# Editing a minibinder against YoeB

The target is the putative mRNA interferase YoeB, from the FCB group.

Target sequence: MEIFITDDAKEQFRYWKKSGNKKSIQKIDNLLESISNSPYKGIGHPKPLCDDYAGCWSRKIDGKNRIVYRVDETKGVIYIYSVLGHYQRRVE

Starting binder: QRSKEEKLKAIDSMKPEDIELALQFLTPDPNGRIFIPVRGSDPEGEGYFLQLAIAKNPEKIKKLREELEEEAEKGNYERAKELLKEILKEVLSQ

In silico complex, binder last:
């Protein structure tokens, strides 16, 4: 399946490049390959999201950061919405 | 799916910031795997598609990427776009 990087997510990739964190950058590349080959299973503990992110999935980059994405099987496209930060459910 | 010709043409519309971001993806990993960003429109918005490929000649891709980065640092973005097209052609012809 093809991966589509939104312009909003583009700045987050720029952040990672400027960070110089080569381990995390490599992890993101591996996750993107895994997502493109098998969007619902693979490395990074794929999880379906709920609430404001219903219909999206996540993969773990590290303890603080996740990839948030959505799969359109009809188009054969995977939309990457975020590669920086953590989805936070407003549950308190 | 977009054709080879459409992907090559889409490079012409890339902005300088898009070219610099694309450099993040243009380095083959140890297995020769590479993502090649190609700008595109979608009903979800503007952005770019990542073309996954296996670089048959990763040393050629590495040299082209190094030249692309150098030209972009000089502000020679038309030359950088030509180099990005060469990388895409190399990968799609394999």
């Amino acid at each position: 399946m093809e991966i589509f990087i939104t312009d909003d997510a583009k700045e987050q990739f720029r952040y990672w490049k400027k960070s110089g964190n080569k381990k995390s950058i490599q992890k993101i590349d591996n996750l993107l390959e895994s997502i493109s080959n098998s969007p619902y299973k693979g490395i990074g503990h794929p999880k379906p999201l709920c609430d404001d992110y219903a219909g999206c999935w996540s993969r773990k980059i590290d303890g603080k950061n996740r990839i948030v994405y959505r799969v359109d099987e009809t188009k054969g496209v995977i939309y990457i919405y975020s590669v920086l930060g953590h989805y936070q459910r407003r549950v308190e | 799916q977009r054709s080879k010709e459409e992907k090559l043409k889409a490079i012409d519309s890339m902005k300088p910031e898009d070219i610099e971001l694309a450099l993040q993806f243009l380095t083959p990993d140890p297995n020769g795997r590479i993502f090649i960003p190609v700008r595109g429109s979608d009903p979800e918005g503007e952005g770019y598609f990542l073309q996954l490929a296996i670089a048959k000649n990763p040393e050629k891709i590495k040299k082209l990427r190094e030249e692309l980065e150098e030209e972009a640092e000089k502000g020679n973005y038309e030359r950088a776009k030509e180099l990005l097209k060469e990388i895409l052609k190399e990968v799609l012809s394999q």

All structures and outcomes here are computed predictions, with no experimental confirmation.

## 1. L52→R

The L52→R mutant should bind about as well as the starting design. On the binder's second strand, leucine rests against target E33, and arginine turns that contact into a salt bridge. Binder E17 meanwhile loses its bridge to target K10, which may offset any benefit. We keep leucine.

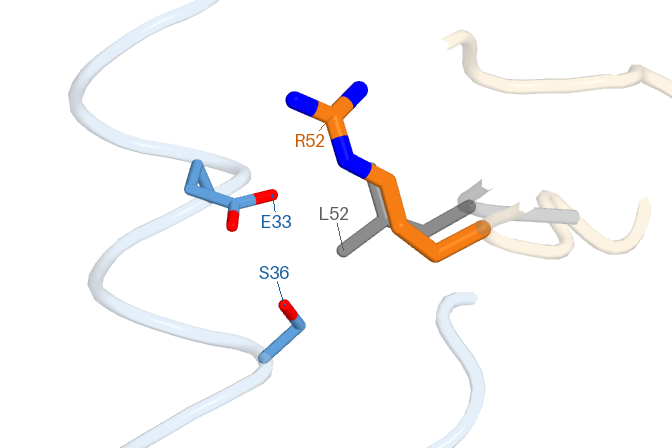
L52→R beside target E33 and S36, with the old side chain gray, the new one orange and target residues blue. Each close-up shows one of several predicted models, with close polar atoms joined by dashes; only those that persist from model to model count as bonds in the text.

## 2. E46→D

Following E46→D, predicted binding is essentially unaltered. E46, also on the second strand, makes a backbone hydrogen bond with target D7, whereas the shorter aspartate only grazes F4 and D7. Binder R39 loses its salt bridge to D7 too, so neither link seems essential. Glutamate stays.

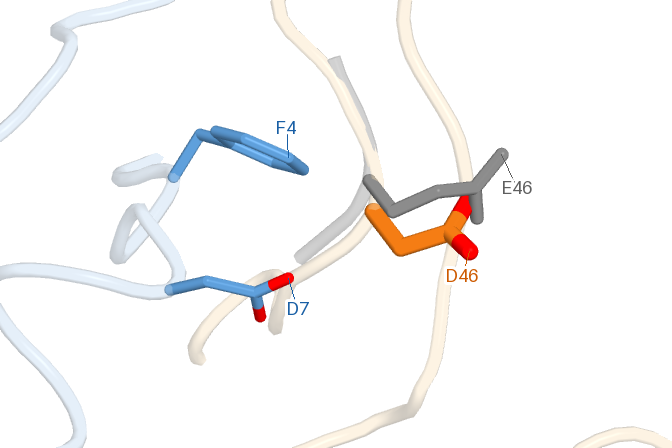
E46→D with target F4 and D7.

## 3. L21→R

After L21→R, the binder is expected to lose affinity, and we keep leucine. From the second helix, L21 lies against target K10. The mutant has no reliable placement on the target, so I can only infer that a positive charge is unwelcome beside that lysine.

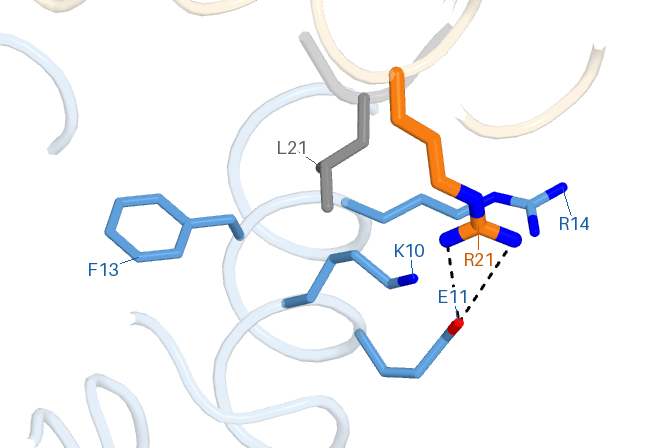
L21→R with target K10, E11, F13 and R14.

## 4. L50→D

The L50→D mutant should bind less tightly than the starting design and is dropped. L50 pairs its backbone with target I3 and nestles against I3 and I5. The mutant's binding mode is uncertain, but burying a carboxylate against two isoleucines would plausibly cost hydration with nothing in return.

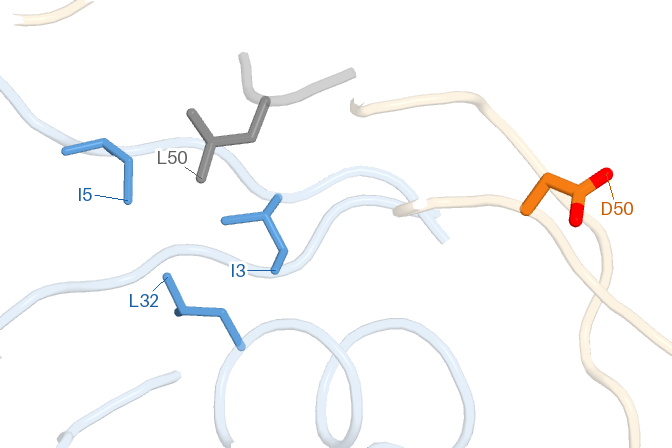
L50→D laid onto the earlier design's pose, with target I3, I5 and L32.

## 5. K4→E

Following K4→E, predicted binding is enhanced, making this the best design so far. Neither residue, on the binder's first helix, touches the target consistently. Binder R33 gains a hydrogen bond to target N30, but the contacts do not explain how this charge reversal brings that about.

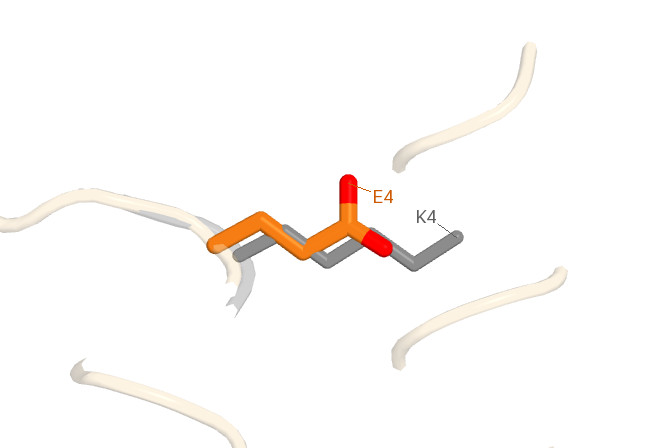
K4→E, with no target residue close enough to draw.

## 6. Q51→N

After Q51→N, modelled affinity falls far below that of the best design so far, so glutamine stays. Q51 has no persistent target contact, and the mutant cannot be placed with confidence. Asparagine favors strands less than glutamine does and might unsettle the second strand, though no contact demonstrates this.

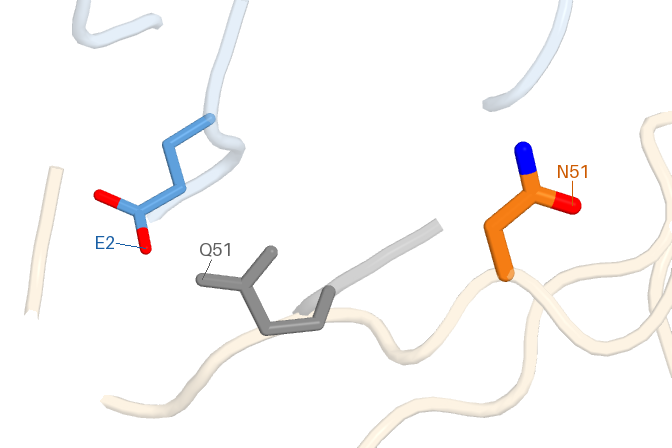
Q51→N laid onto the earlier design's pose, with target E2.

## 7. F35→S

The F35→S mutant should bind much as the best design so far does. On the first strand, the phenylalanine ring leans on target L32 and E33, while serine makes no lasting contact. That packing appears dispensable here, but with nothing gained we retain F35.

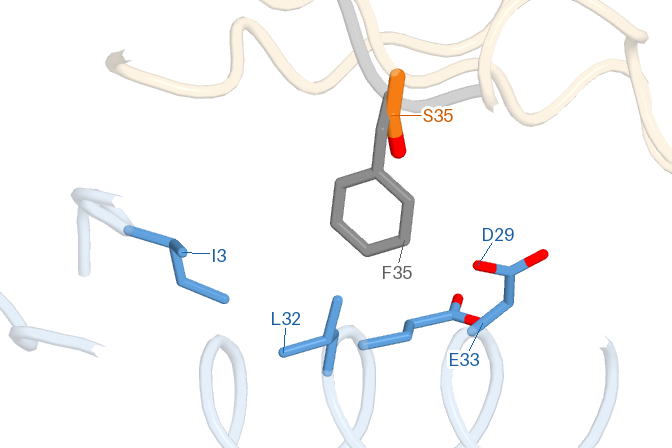
F35→S with target I3, D29, L32 and E33.

## 8. Q51→H

Following Q51→H, binding is predicted to improve, and histidine joins E4 in the best design so far. Like glutamine, it has no consistent target contact. Elsewhere, binder E20 gains a salt bridge to target K17 and binder F25 reaches target I5, while binder L21 and F49 lose touch with target R14 and V77, respectively. The effect looks indirect, perhaps through how the strand sits.

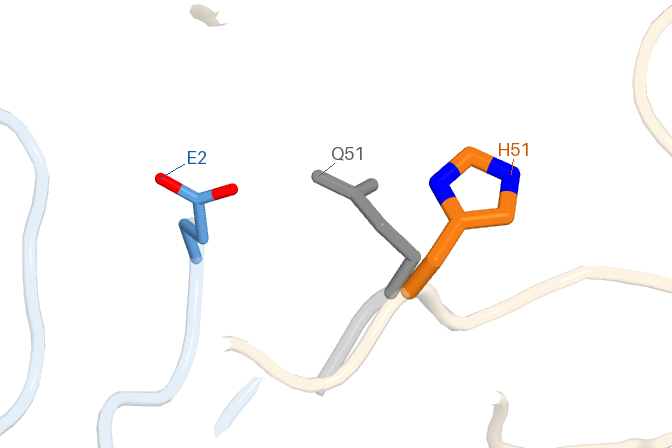
Q51→H with target E2.

## 9. R33→K

After R33→K, we expect weaker affinity than in the best design so far, and arginine stays. From the first strand, R33 lies along target D29 and E33, hydrogen-bonds to N30 and forms a salt bridge with E33. Lysine keeps only the E33 interactions, and the bridge from binder E20 to target K17 also goes. Charge alone seems insufficient, probably because arginine's broad guanidinium can engage several partners at once.

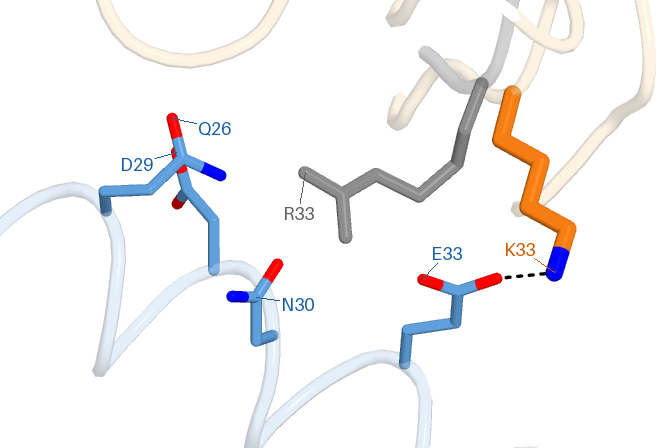
R33→K with target Q26, D29, N30 and E33.

## 10. L21→F

The L21→F mutant should bind far more tightly and becomes the best design so far, carrying E4 and H51 with it. Leucine by now touches target K10 and F13, and phenylalanine keeps both while reaching I5. The larger ring probably fills the hydrophobic space between the target's strand and helix more completely. The gain comes even though binder F25 gives up target I5 and binder E20 loses its bridge to target K17.

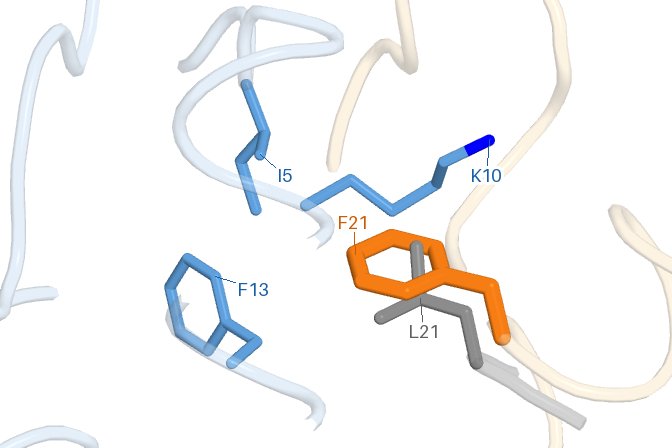
L21→F with target I5, K10 and F13.

## 11. G40→K

Following G40→K, predicted binding is reduced, so we keep glycine. Both residues, on the first strand, merely brush target F4, but in the mutant binder F21 loses its contact with target I5. Glycine may allow a backbone shape that helps seat the binder, which lysine would adopt less easily.

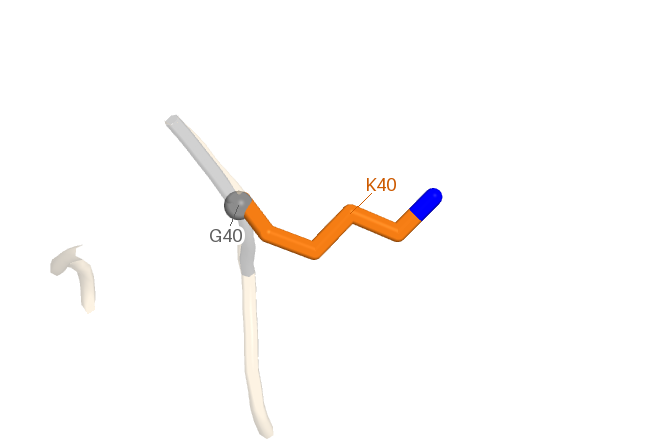
G40→K, with no target residue close enough to draw.

## 12. L52→Q

After L52→Q, computed affinity is on a par with the best design so far. Glutamine trades leucine's contact with target E33 for hydrogen bonds to S36 and N37, while binder R33 lets go of target D29 and N30. These changes may cancel. Taken with the arginine mutant, this suggests a tolerant position, and leucine stays.

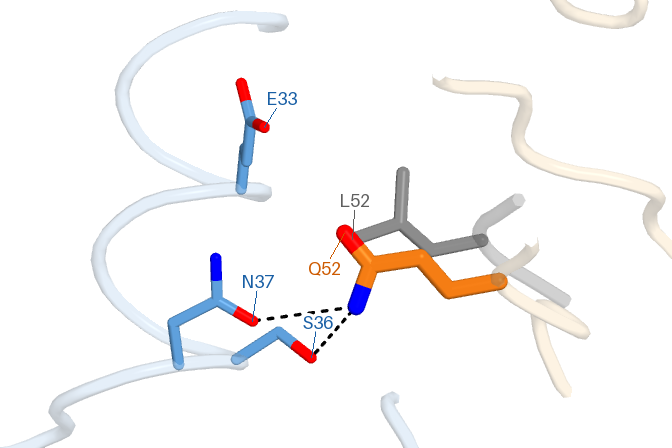
L52→Q with target E33, S36 and N37.

## 13. Y48→I

The Y48→I mutant should bind far more weakly than the best design so far and is discarded. On the second strand, Y48 pairs its backbone with target I5 and lays its ring against K10. Isoleucine preserves the backbone bond but loses K10, and binder R33 and F35 both leave target D29, with R33 also losing N30. The ring probably matters as a flat surface for the lysine side chain.

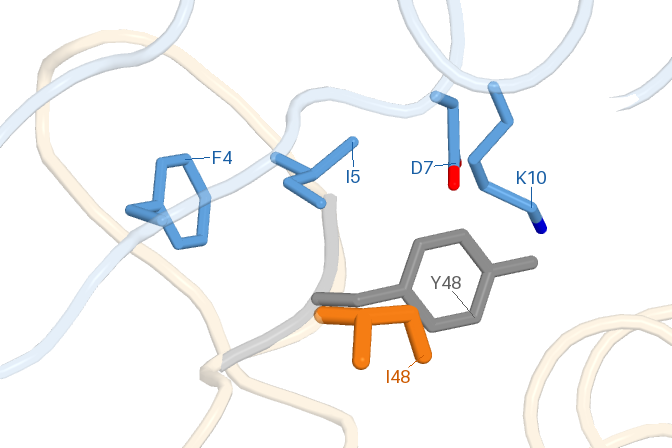
Y48→I with target F4, I5, D7 and K10.

## 14. D42→E

Following D42→E, predicted binding is about the same, and aspartate stays. Either acid, from the first strand, sits against target F4 and Y79, hydrogen-bonds to Y79 and forms a salt bridge with K75. The site seems to accommodate the extra methylene.

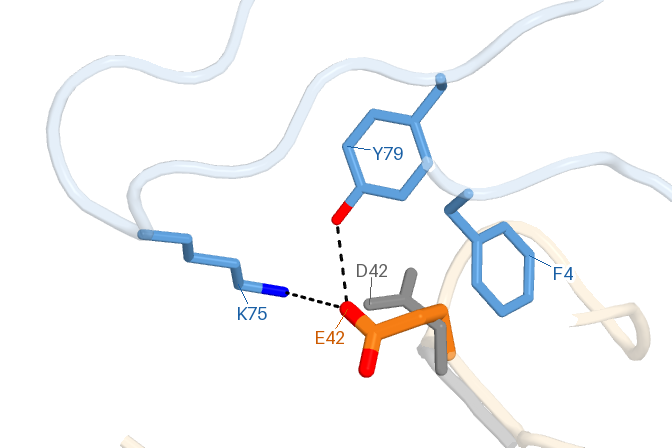
D42→E with target F4, K75 and Y79.

## 15. F21→S

After F21→S, the binder is expected to show a large loss of affinity against the best design so far, so F21 remains. Serine touches target K10 but gives up I5 and F13, and several other contacts lapse, including binder Q24 with target K17. The series suggests that this position needs hydrophobic bulk: phenylalanine beats leucine, while charged arginine and small, polar serine both fare poorly.

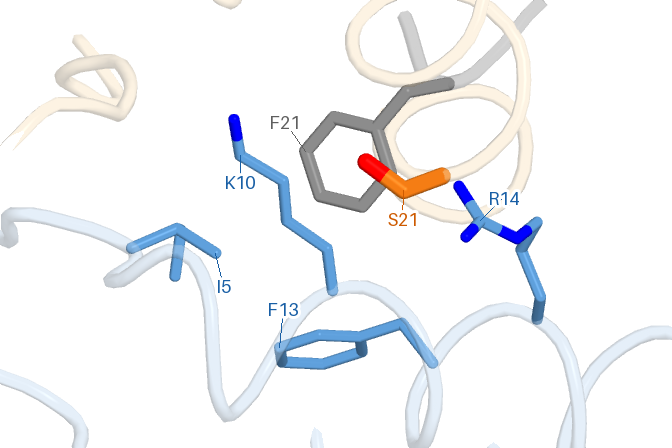
F21→S with target I5, K10, F13 and R14.

## 16. L50→M

The L50→M mutant should bind much like the best design so far. Methionine reproduces both the backbone bond to target I3 and the packing against I3 and I5. Given the aspartate result, nonpolar character seems to matter more here than exact shape. We keep leucine.

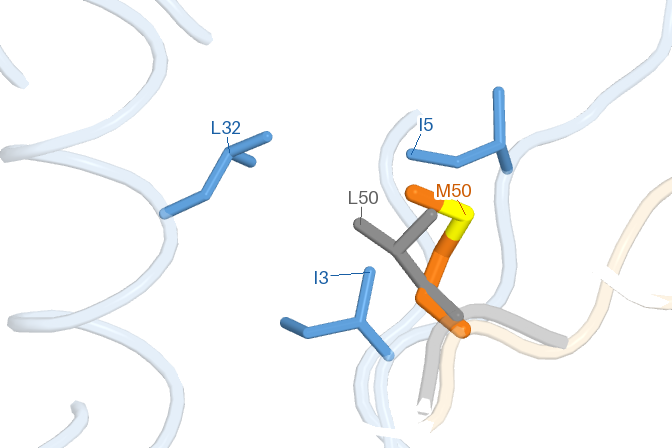
L50→M with target I3, I5 and L32.

## 17. R39→I

Following R39→I, modelled binding is little changed, and arginine stays. R39, on the first strand, forms a salt bridge with target D7 but also sits near the positive K10. Isoleucine engages neither, so attraction and repulsion may vanish together. Binder D42 loses its bridge to target K75, and binder E46 its backbone bond to target D7, without an evident net cost.

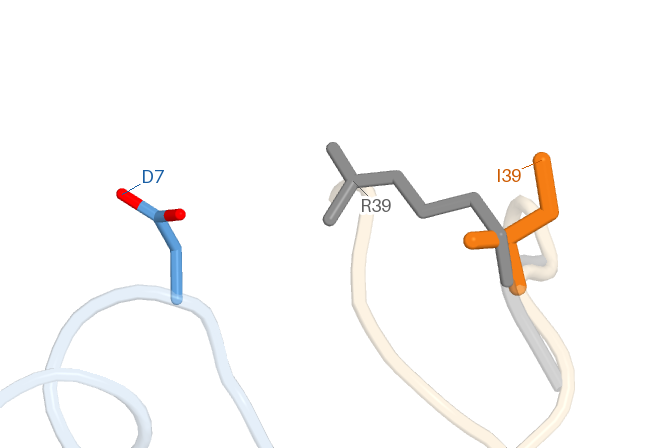
R39→I with target D7.

## 18. Y48→L

After Y48→L, predicted affinity drops far below that of the best design so far, and tyrosine stays. Like isoleucine, leucine holds the backbone bond to target I5 but loses the packing against K10, and the binder's contacts with target D29 and N30 lapse again. A new salt bridge from binder D18 to target K10, seen in both mutants, does not compensate. Hydrophobicity alone apparently cannot replace the tyrosine.

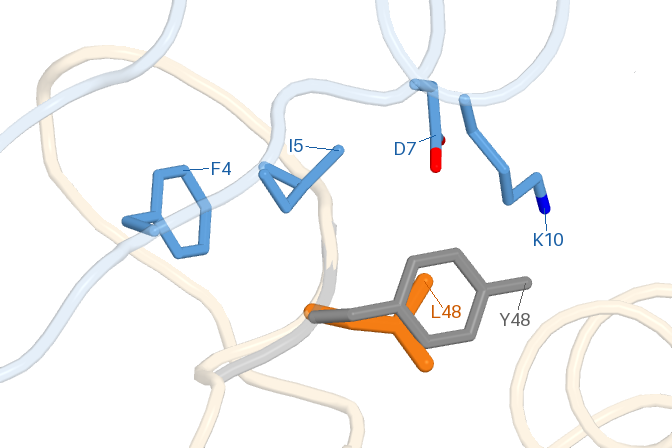
Y48→L with target F4, I5, D7 and K10.

## What this target wants

The best design overall carries K4→E, Q51→H and L21→F. It has a confidently modelled interface and is predicted to bind far better than the starting design.

Final binder: QRSEEEKLKAIDSMKPEDIEFALQFLTPDPNGRIFIPVRGSDPEGEGYFLHLAIAKNPEKIKKLREELEEEAEKGNYERAKELLKEILKEVLSQ

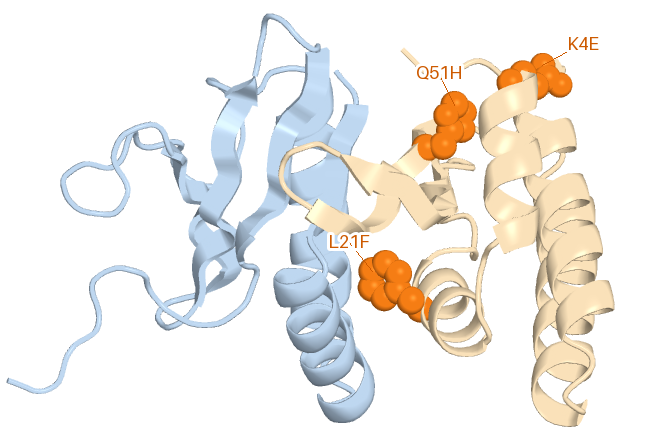
The final complex, with the target pale blue, the binder pale orange and side chains that differ from the start as orange spheres.

The predictions favor a binder strand paired with the target's backbone at I3 and I5, with nonpolar and aromatic side chains covering I3, I5, K10 and F13. On the binder, that means phenylalanine at 21, tyrosine at 48 and leucine or methionine at 50. Arginine is preferred to lysine at 33, facing target D29, N30 and E33, and either acid serves at 42, beside target K75 and Y79.

The predictions also favor keeping binder G40, along with E4 and H51, whose benefits appear indirect. Binder positions 35, 39, 46 and 52 tolerate the substitutions tried. The choices to avoid are arginine or serine at 21, lysine at 40, isoleucine or leucine at 48, aspartate at 50 and asparagine at 51.